# Editing a nanobody against a small primase-like protein

The starting design was a 118-residue nanobody modelled against a small primase-like protein from Thermoplasmatales archaeon E-plasma, possibly just one domain of it.

Target sequence: MQVPVLVEGNHDVEALREIGFKGHIIKINRGLSLDIFAEKIARNFPDVIILMDFDRKGKSIKERLVILLKSYGCNINGDLWDFIMKNYNIKSVEDIPWLVRKVLSDSEFGIKNRF

Starting nanobody: QVQLVESGGGLVRPGGSLRLSCAASGSLSSFNTLGWYRQAPGKQRELVARIYSNGRTHYADSVKGRFTISRDNAKNAVYLQMNSLKPEDTAVYYCNATNREDLDASYWGQGTQVTVSS

In silico complex, binder last:
Amino acid sequence: MQVPVLVEGNHDVEALREIGFKGHIIKINRGLSLDIFAEKIARNFPDVIILMDFDRKGKSIKERLVILLKSYGCNINGDLWDFIMKNYNIKSVEDIPWLVRKVLSDSEFGIKNRF
Amino acid sequence: QVQLVESGGGLVRPGGSLRLSCAASGSLSSFNTLGWYRQAPGKQRELVARIYSNGRTHYADSVKGRFTISRDNAKNAVYLQMNSLKPEDTAVYYCNATNREDLDASYWGQGTQVTVSS
């Protein structure tokens, strides 16, 4: 069972595909309350990776989803989100392809990041 | 078409045990998850227990330590062992299965009544 990545919108899906992510990506369903959406996700997946936007709104959504998903028995991995928030100044998952290109260019002397 | 049929409900005294069974018309390997939900009179349906295809389980806090969900792929069945039953466990219990390929598709049984009373 593959671990899905939760994102906010279509452009985020496109961004992850652009950098070569081939796994399952699920958009937040804006036609549902977060509670109903989280229950549906937890019903289908024991683990998820959460990758909301890196701004105040995205953090708020992430915090609410973490609480809801845990309450329904789903484990949440936010490590990539936390790493990007701590180390880089981008606002959106849509910006990740640019970030990856910049990091690879700047890492000419070291081990490349693997995402 | 997938069909789920629950059995094993009944009347039991507080402290007693019941084992619910859910027989499926299709292979259980076709489903992402199998689970038990319950609905007491005047209340919303709530999750009781869930088992994922990787074998991990999840239980509602109100039943942890008393209920055990299991699956038997050879018998094409899902079970809920209910021990130390309490009057507040009285409800109709429903089996649920989710489709591997369609997250919006899930299947529900007709339900089996469990009544815990003196």
């Amino acid at each position: 069972m593959q671990v899905p990545v939760l994102v906010e919108g279509n452009h985020d899906v496109e961004a992850l595909r652009e950098i070569g992510f081939k796994g399952h990506i699920i958009k937040i369903n804006r036609g549902l309350s977060l509670d109903i959406f989280a229950e549906k996700i937890a019903r289908n997946f024991p683990d998820v990776i959460i990758l909301m936007d890196f701004d105040r709104k995205g953090k708020s959504i992430k915090e609410r989803l973490v609480i809801l998903l845990k309450s329904y028995g789903c484990n949440i991995n936010g490590d990539l989100w936390d790493f990007i928030m701590k180390n880089y100044n981008i606002k959106s998952v849509e910006d990740i392809p640019w970030l990856v290109r910049k990091v690879l260019s700047d890492s000419e002397f070291g081990i490349k990041n693997r995402f | 078409q997938v069909q789920l049929v629950e059995s094993g409900g009944g009347l039991v005294r507080p402290g007693g045990s019941l084992r619910l069974s859910c027989a499926a018309s299709g292979s259980l390997s076709s489903f992402n998850t199998l689970g038990w939900y319950r609905q007491a009179p005047g209340k919303q349906r709530e999750l009781v227990a869930r088992i994922y295809s990787n074998g991990r389980t999840h239980y509602a806090d109100s039943v942890k330590g008393r209920f055990t969900i299991s699956r038997d792929n050879a018998k094409n069945a899902v079970y809920l062992q209910m021990n130390s039953l309490k009057p507040e466990d009285t409800a109709v219990y429903y089996c649920n299965a989710t489709n591997r390929e369609d997250l919006d598709a899930s299947y529900w049984g007709q339900g089996t009544q469990v009544t815990v009373s003196s």

Residues are numbered sequentially along each chain, not by an antibody scheme. Every structure here, and every gain, loss or neutral effect, was computed rather than measured.

The nanobody sat on the target's E39 to N44 helical stretch and the loop after it. CDR1 met the target's M1, R43 and N44, while CDR2 spanned A42 to D47 and reached Y72 and G73. CDR3 touched I26, K40 and R43 to F45, and the binder's framework residue Y37 hydrogen-bonded to E39.

Each round made one edit to the parent sequence, meaning the best design up to that point.

## Round 1: N to K at position 32

The binder's N32, in CDR1, lay against the target's M1 and hydrogen-bonded to the backbone of N44. With lysine in its place, predicted binding went down.

The variant could not be placed reliably on the target. A long, charged side chain probably could not reproduce the short amide's hydrogen bond. The parent kept N32.

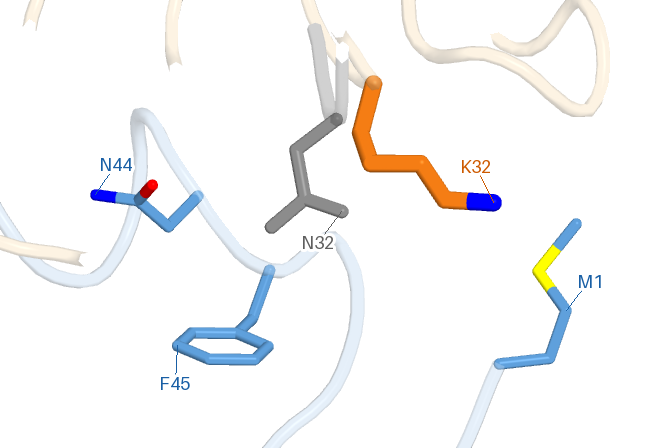
N to K at position 32 near M1, N44 and F45, with the old side chain gray, the new one orange and target residues blue. Dashes in these pictures mark polar contacts in a single prediction; only those that persist from model to model count as bonds in the text.

## Round 2: T to V at position 98

T98, in the binder's CDR3, rested against the target's R43 and N44 and hydrogen-bonded to N44. Valine was evaluated here, and the computed call was unfavorable.

No dependable binding arrangement emerged. Valine has nearly threonine's shape but lacks its hydroxyl, suggesting that this polar spot preferred a polar group. T98 stayed.

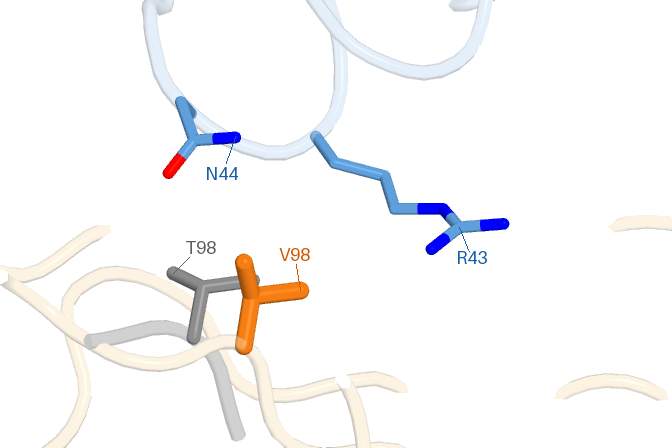
T to V at position 98, beside the target's R43 and N44.

## Round 3: T to S at position 33

The binder's T33, in CDR1, touched the target's R43 and hydrogen-bonded to its backbone. Once it became serine, the modelled interaction was greatly strengthened.

S33 kept the hydrogen bond while giving up the packing contact. Elsewhere, the binder's L47 met Y72 and its L103 backbone bonded to N44, although T98 lost its bond to N44. Removing a methyl group may have relieved crowding and let the surfaces settle together. S33 entered the parent sequence.

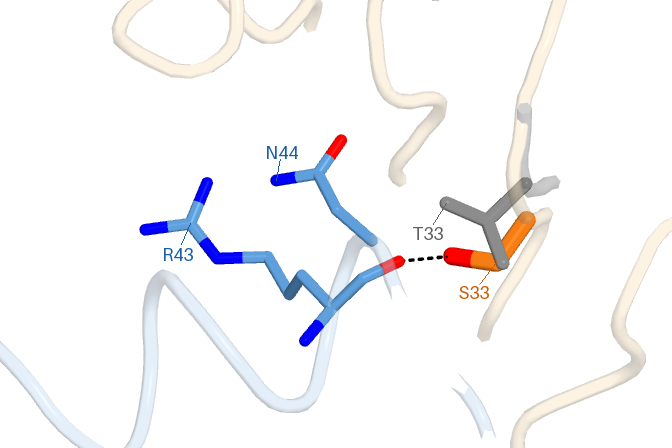
T to S at position 33, beside the target's R43 and N44.

## Round 4: S to D at position 33

The binder's new S33 held the target's R43 backbone through a hydrogen bond. The bottom line on aspartate here was much poorer predicted binding.

The complex could not be modelled with confidence. An acid near arginine might look attractive, but serine's partner was the backbone, and a carboxylate cannot donate a hydrogen bond as a hydroxyl can. That may explain the loss. S33 remained.

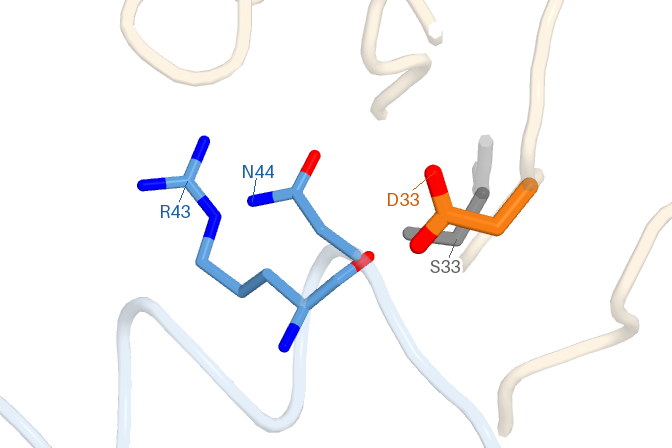
S to D at position 33, with the target's R43 and N44.

## Round 5: S to L at position 33

The next edit exchanged the same serine, bonded to the target's R43 backbone, for leucine. With it applied, contact with the target was expected to weaken sharply.

The variant found no convincing placement. Leucine adds bulk and cannot hydrogen-bond through its side chain, both likely drawbacks so near the target's backbone. The edit was dropped.

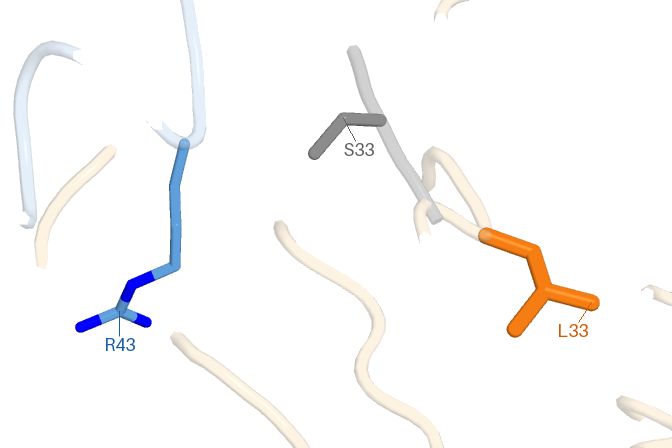
S to L at position 33 near the target's R43, with the variant laid onto the parent's pose.

## Round 6: R to T at position 56

R56, in the binder's CDR2, lay against the target's P46, bonded to its backbone and formed a salt bridge with D47. Judged against the parent sequence, threonine conferred essentially no change in predicted binding.

T56 kept only the packing against P46. The binder's R50 lost its salt bridge to E39, while T98 regained its bond to N44, among other shifts. Either arginine's polar contacts added little or the rearrangement compensated. The parent retained R56.

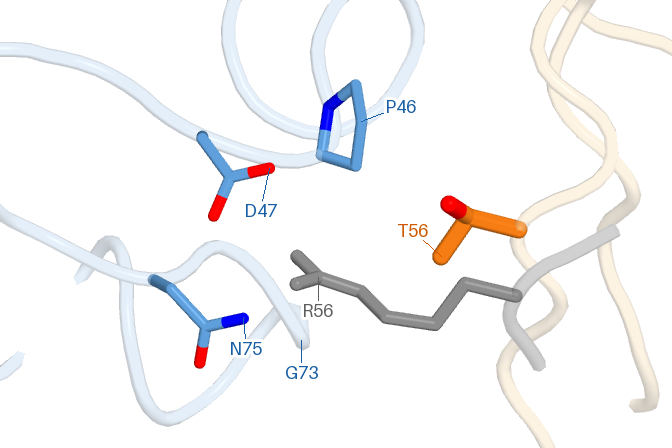
R to T at position 56, with the target's P46, D47, G73 and N75.

## Round 7: L to H at position 103

The binder's L103, in CDR3, nestled against the target's N44 and F45 and bonded to N44 through its own backbone. With histidine substituted, predicted binding stayed about flat.

H103 made the same contacts. The binder's R56 and T98 gained hydrogen bonds to the target's backbone, while D104 lost its salt bridge to K40. The tolerance plausibly arose because histidine could cover the same surface and keep the main-chain bond. L103 stayed.

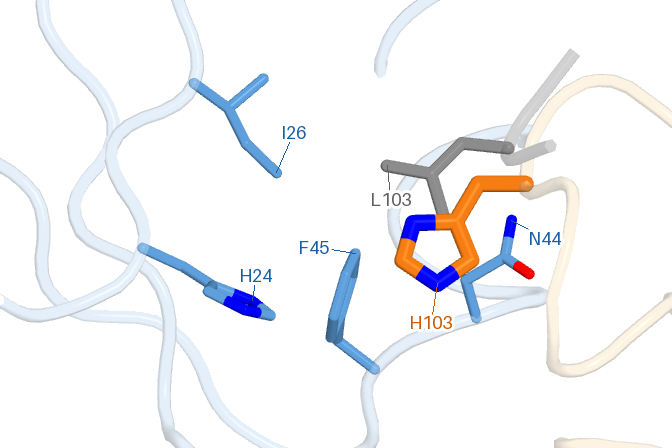
L to H at position 103, among the target's H24, I26, N44 and F45.

## Round 8: Y to P at position 52

Y52, in the binder's CDR2, hydrogen-bonded to the backbone of the target's A42 and leaned on F45 and P46. Proline was evaluated in its place, and the computed call was strongly unfavorable.

No trustworthy complex resulted. Proline lacks tyrosine's reach and hydrogen-bond donor, and it may also have distorted CDR2. Y52 was kept.

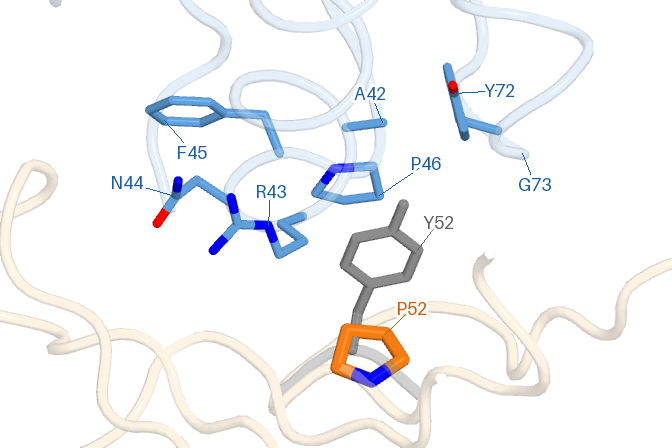
Y to P at position 52, facing the target's A42 to P46, Y72 and G73.

## Round 9: Y to L at position 52

Leucine came next in place of the tyrosine that contacted the target's A42, F45 and P46. Once this edit was made, the modelled interaction was severely undermined.

The binder's placement was again uncertain. Hydrophobic character alone seemed insufficient, perhaps because leucine offers neither a flat ring nor a donor for the A42 backbone. The parent was unchanged.

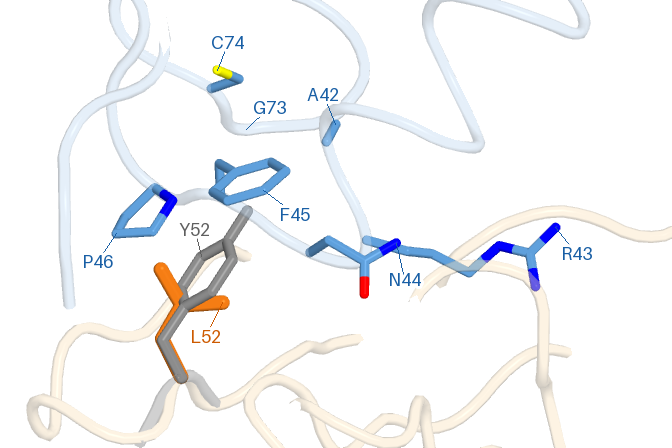
Y to L at position 52, laid onto the parent's pose near the target's A42 to P46, G73 and C74.

## Round 10: D to E at position 104

The binder's D104, in CDR3, formed a salt bridge with the target's K40. The bottom line on glutamate was that predicted binding was largely unaffected.

E104 made the same salt bridge. The flexible lysine could presumably accommodate either length of acid, so the extra carbon offered nothing new. D104 remained in the parent.

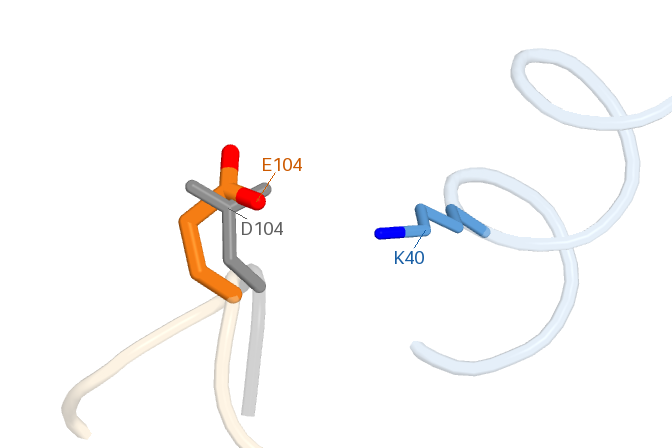
D to E at position 104, beside the target's K40.

## Round 11: S to N at position 106

S106, in the binder's CDR3, hydrogen-bonded to the target's R43. With asparagine there, contact with the target was expected to persist at about the same strength.

N106 only grazed R43. Since the hydrogen bond vanished at little cost, it was probably a minor contributor. The parent kept S106.

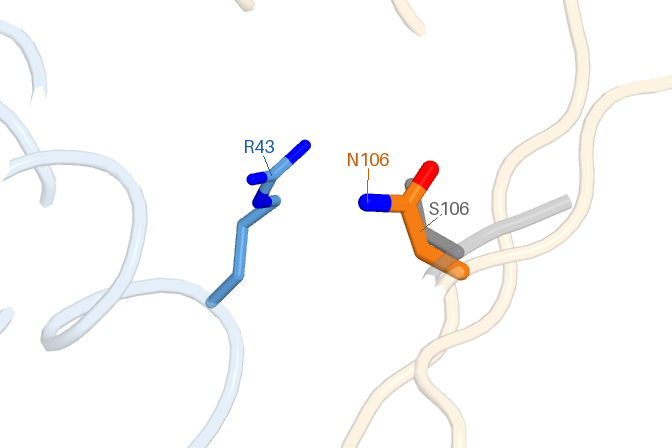
S to N at position 106, beside the target's R43.

## Round 12: S to V at position 33

This round replaced the binder's S33, still bonded to the target's R43 backbone, with valine. Judged against the parent sequence, it conferred greatly diminished binding in the prediction.

The variant had no reliable docked position. Similarly shaped threonine had supported a complex, which pointed to the hydroxyl as the key feature, with serine's smaller size a further advantage. S33 stayed.

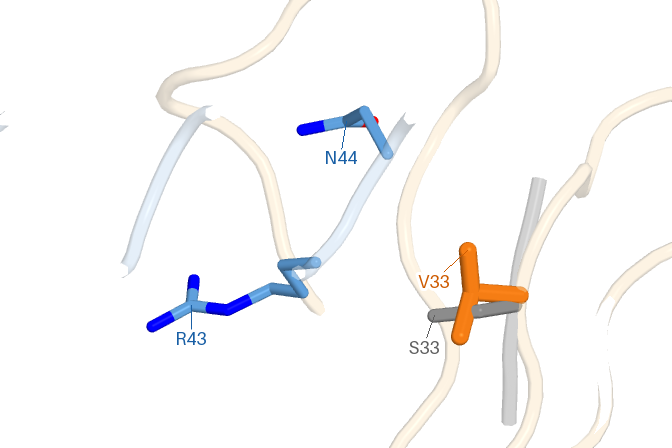
S to V at position 33, with the target's R43 and N44.

## Round 13: Y to D at position 52

The binder's Y52, spanning the target's A42 backbone, F45 and P46, was next changed to aspartate. Predicted binding went down steeply.

The modelling did not settle on a credible complex. Aspartate, like proline and leucine, removed the ring and its donor, and it would also have put a charge against a largely nonpolar patch. The edit was discarded.

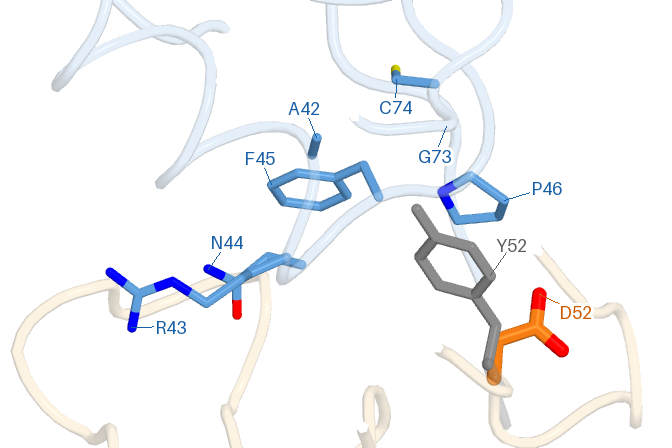
Y to D at position 52, laid onto the parent's pose near the target's A42 to P46, G73 and C74.

## Round 14: N to Y at position 32

In the current parent, the binder's N32 touched the target's M1 and N44 and hydrogen-bonded to N44. Tyrosine was evaluated, and the computed call was strongly unfavorable.

Y32 still touched M1 but lost both the packing and the bond with N44. The ring was probably too large to sit where the amide had. N32 was retained.

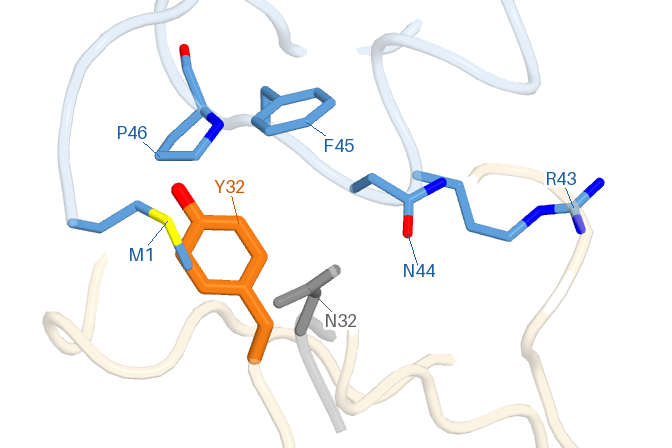
N to Y at position 32, with the target's M1 and R43 to P46.

## Round 15: N to D at position 32

Aspartate then replaced that asparagine, with its contacts to the target's M1 and N44. Once the edit was made, the modelled interaction was badly undermined.

D32 lay against N44 without a hydrogen bond and no longer touched M1. The binder's T98 contact and L103 backbone bond with N44 also disappeared, though Y52 reached G73. With size nearly unchanged, the missing amide donor or added charge was the likely cause. N32 stayed.

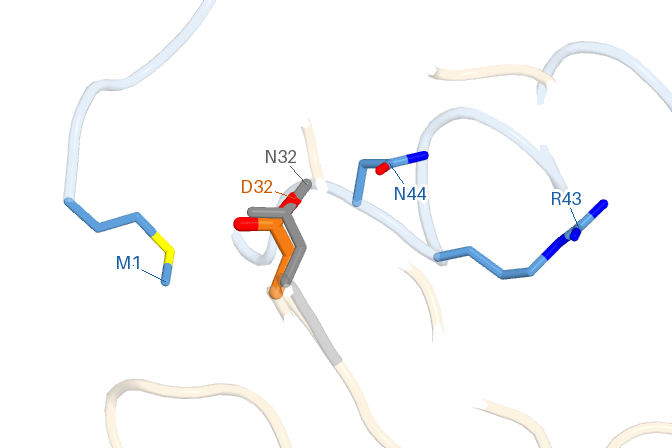
N to D at position 32, with the target's M1, R43 and N44.

## Round 16: Y to W at position 52

The binder's Y52, bonded to the target's A42 backbone and resting on F45 and P46, was changed to tryptophan. The bottom line was improved predicted binding.

W52 kept the A42 bond and covered P46 and G73, though no longer F45. The binder's R56 gained a bond to the G73 backbone, while R50 lost its links to E39 and Y72 and approached the like-charged R43. Tryptophan's broader ring, which still carries a donor, may have outweighed those costs. W52 joined the parent sequence.

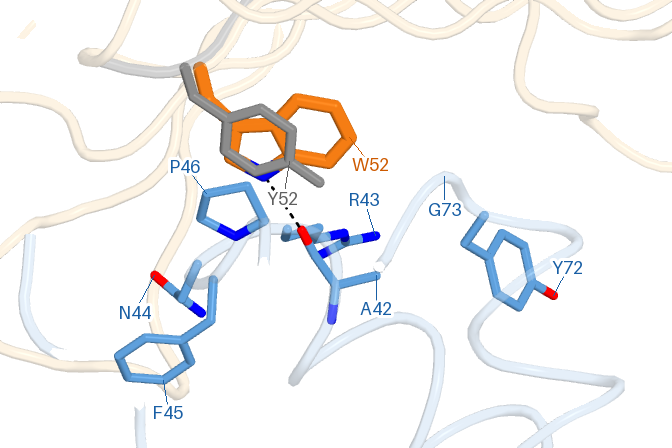
Y to W at position 52, facing the target's A42 to P46, Y72 and G73.

## Round 17: D to M at position 104

In the W52 parent, the binder's D104 made only marginal contact with the target's K40. With methionine applied, contact with the target was expected to strengthen.

M104 lay against F37 and K40 and bonded to K40 through its backbone. The binder's W52 added an R43 backbone bond and contact with F45, and L103 reached I26, while L47 left Y72. A flexible, nonpolar chain probably suited the phenylalanine ring and lysine's hydrocarbon stem better than an acid with no salt bridge. M104 was carried forward.

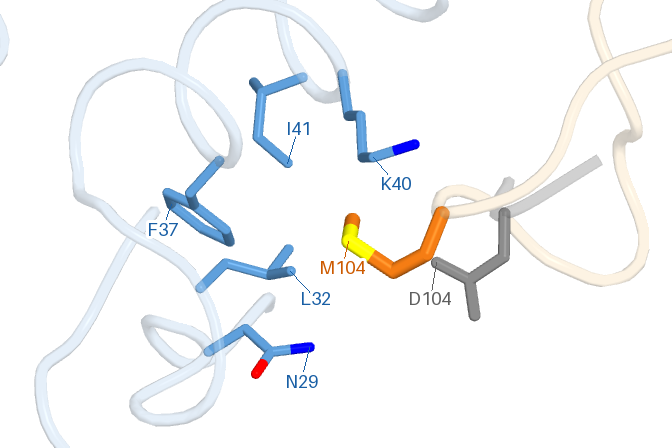
D to M at position 104, among the target's N29, L32, F37, K40 and I41.

## What this target wants from a binder

The best design combined T to S at position 33, Y to W at position 52 and D to M at position 104. Its interface was modelled confidently, and its predicted binding was far better than the starting design's.

Final nanobody: QVQLVESGGGLVRPGGSLRLSCAASGSLSSFNSLGWYRQAPGKQRELVARIWSNGRTHYADSVKGRFTISRDNAKNAVYLQMNSLKPEDTAVYYCNATNREDLMASYWGQGTQVTVSS

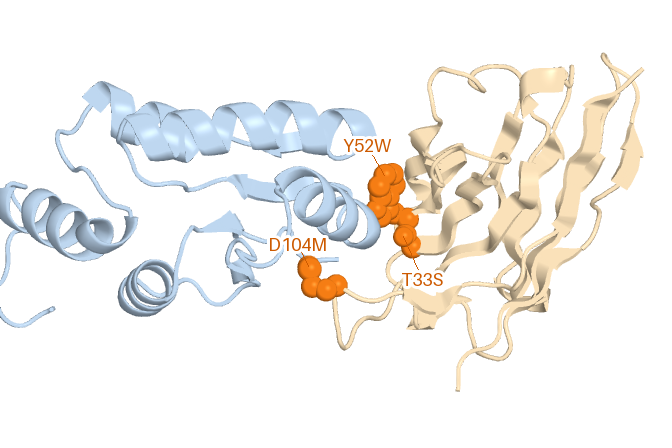
The final complex, with the target pale blue, the binder pale orange and side chains that differ from the start as orange spheres.

The predictions favored compact, neutral polar side chains facing the target's R43 and N44: asparagine at binder position 32, serine at 33 and threonine at 98. At 52 they favored a large aromatic able to hydrogen-bond to the A42 backbone, with tryptophan ahead of tyrosine. At 104, once W52 was present, they preferred methionine against F37 and K40 to aspartate.

Binder positions 56, 103 and 106 each tolerated the one substitution tried. Y37, R50 and H58 also contacted the target but were never edited, so their importance remained unknown.

The predictions argued against adding bulk or charge at 32 or 33, removing the hydroxyl at 33 or 98, and giving up the aromatic ring at 52.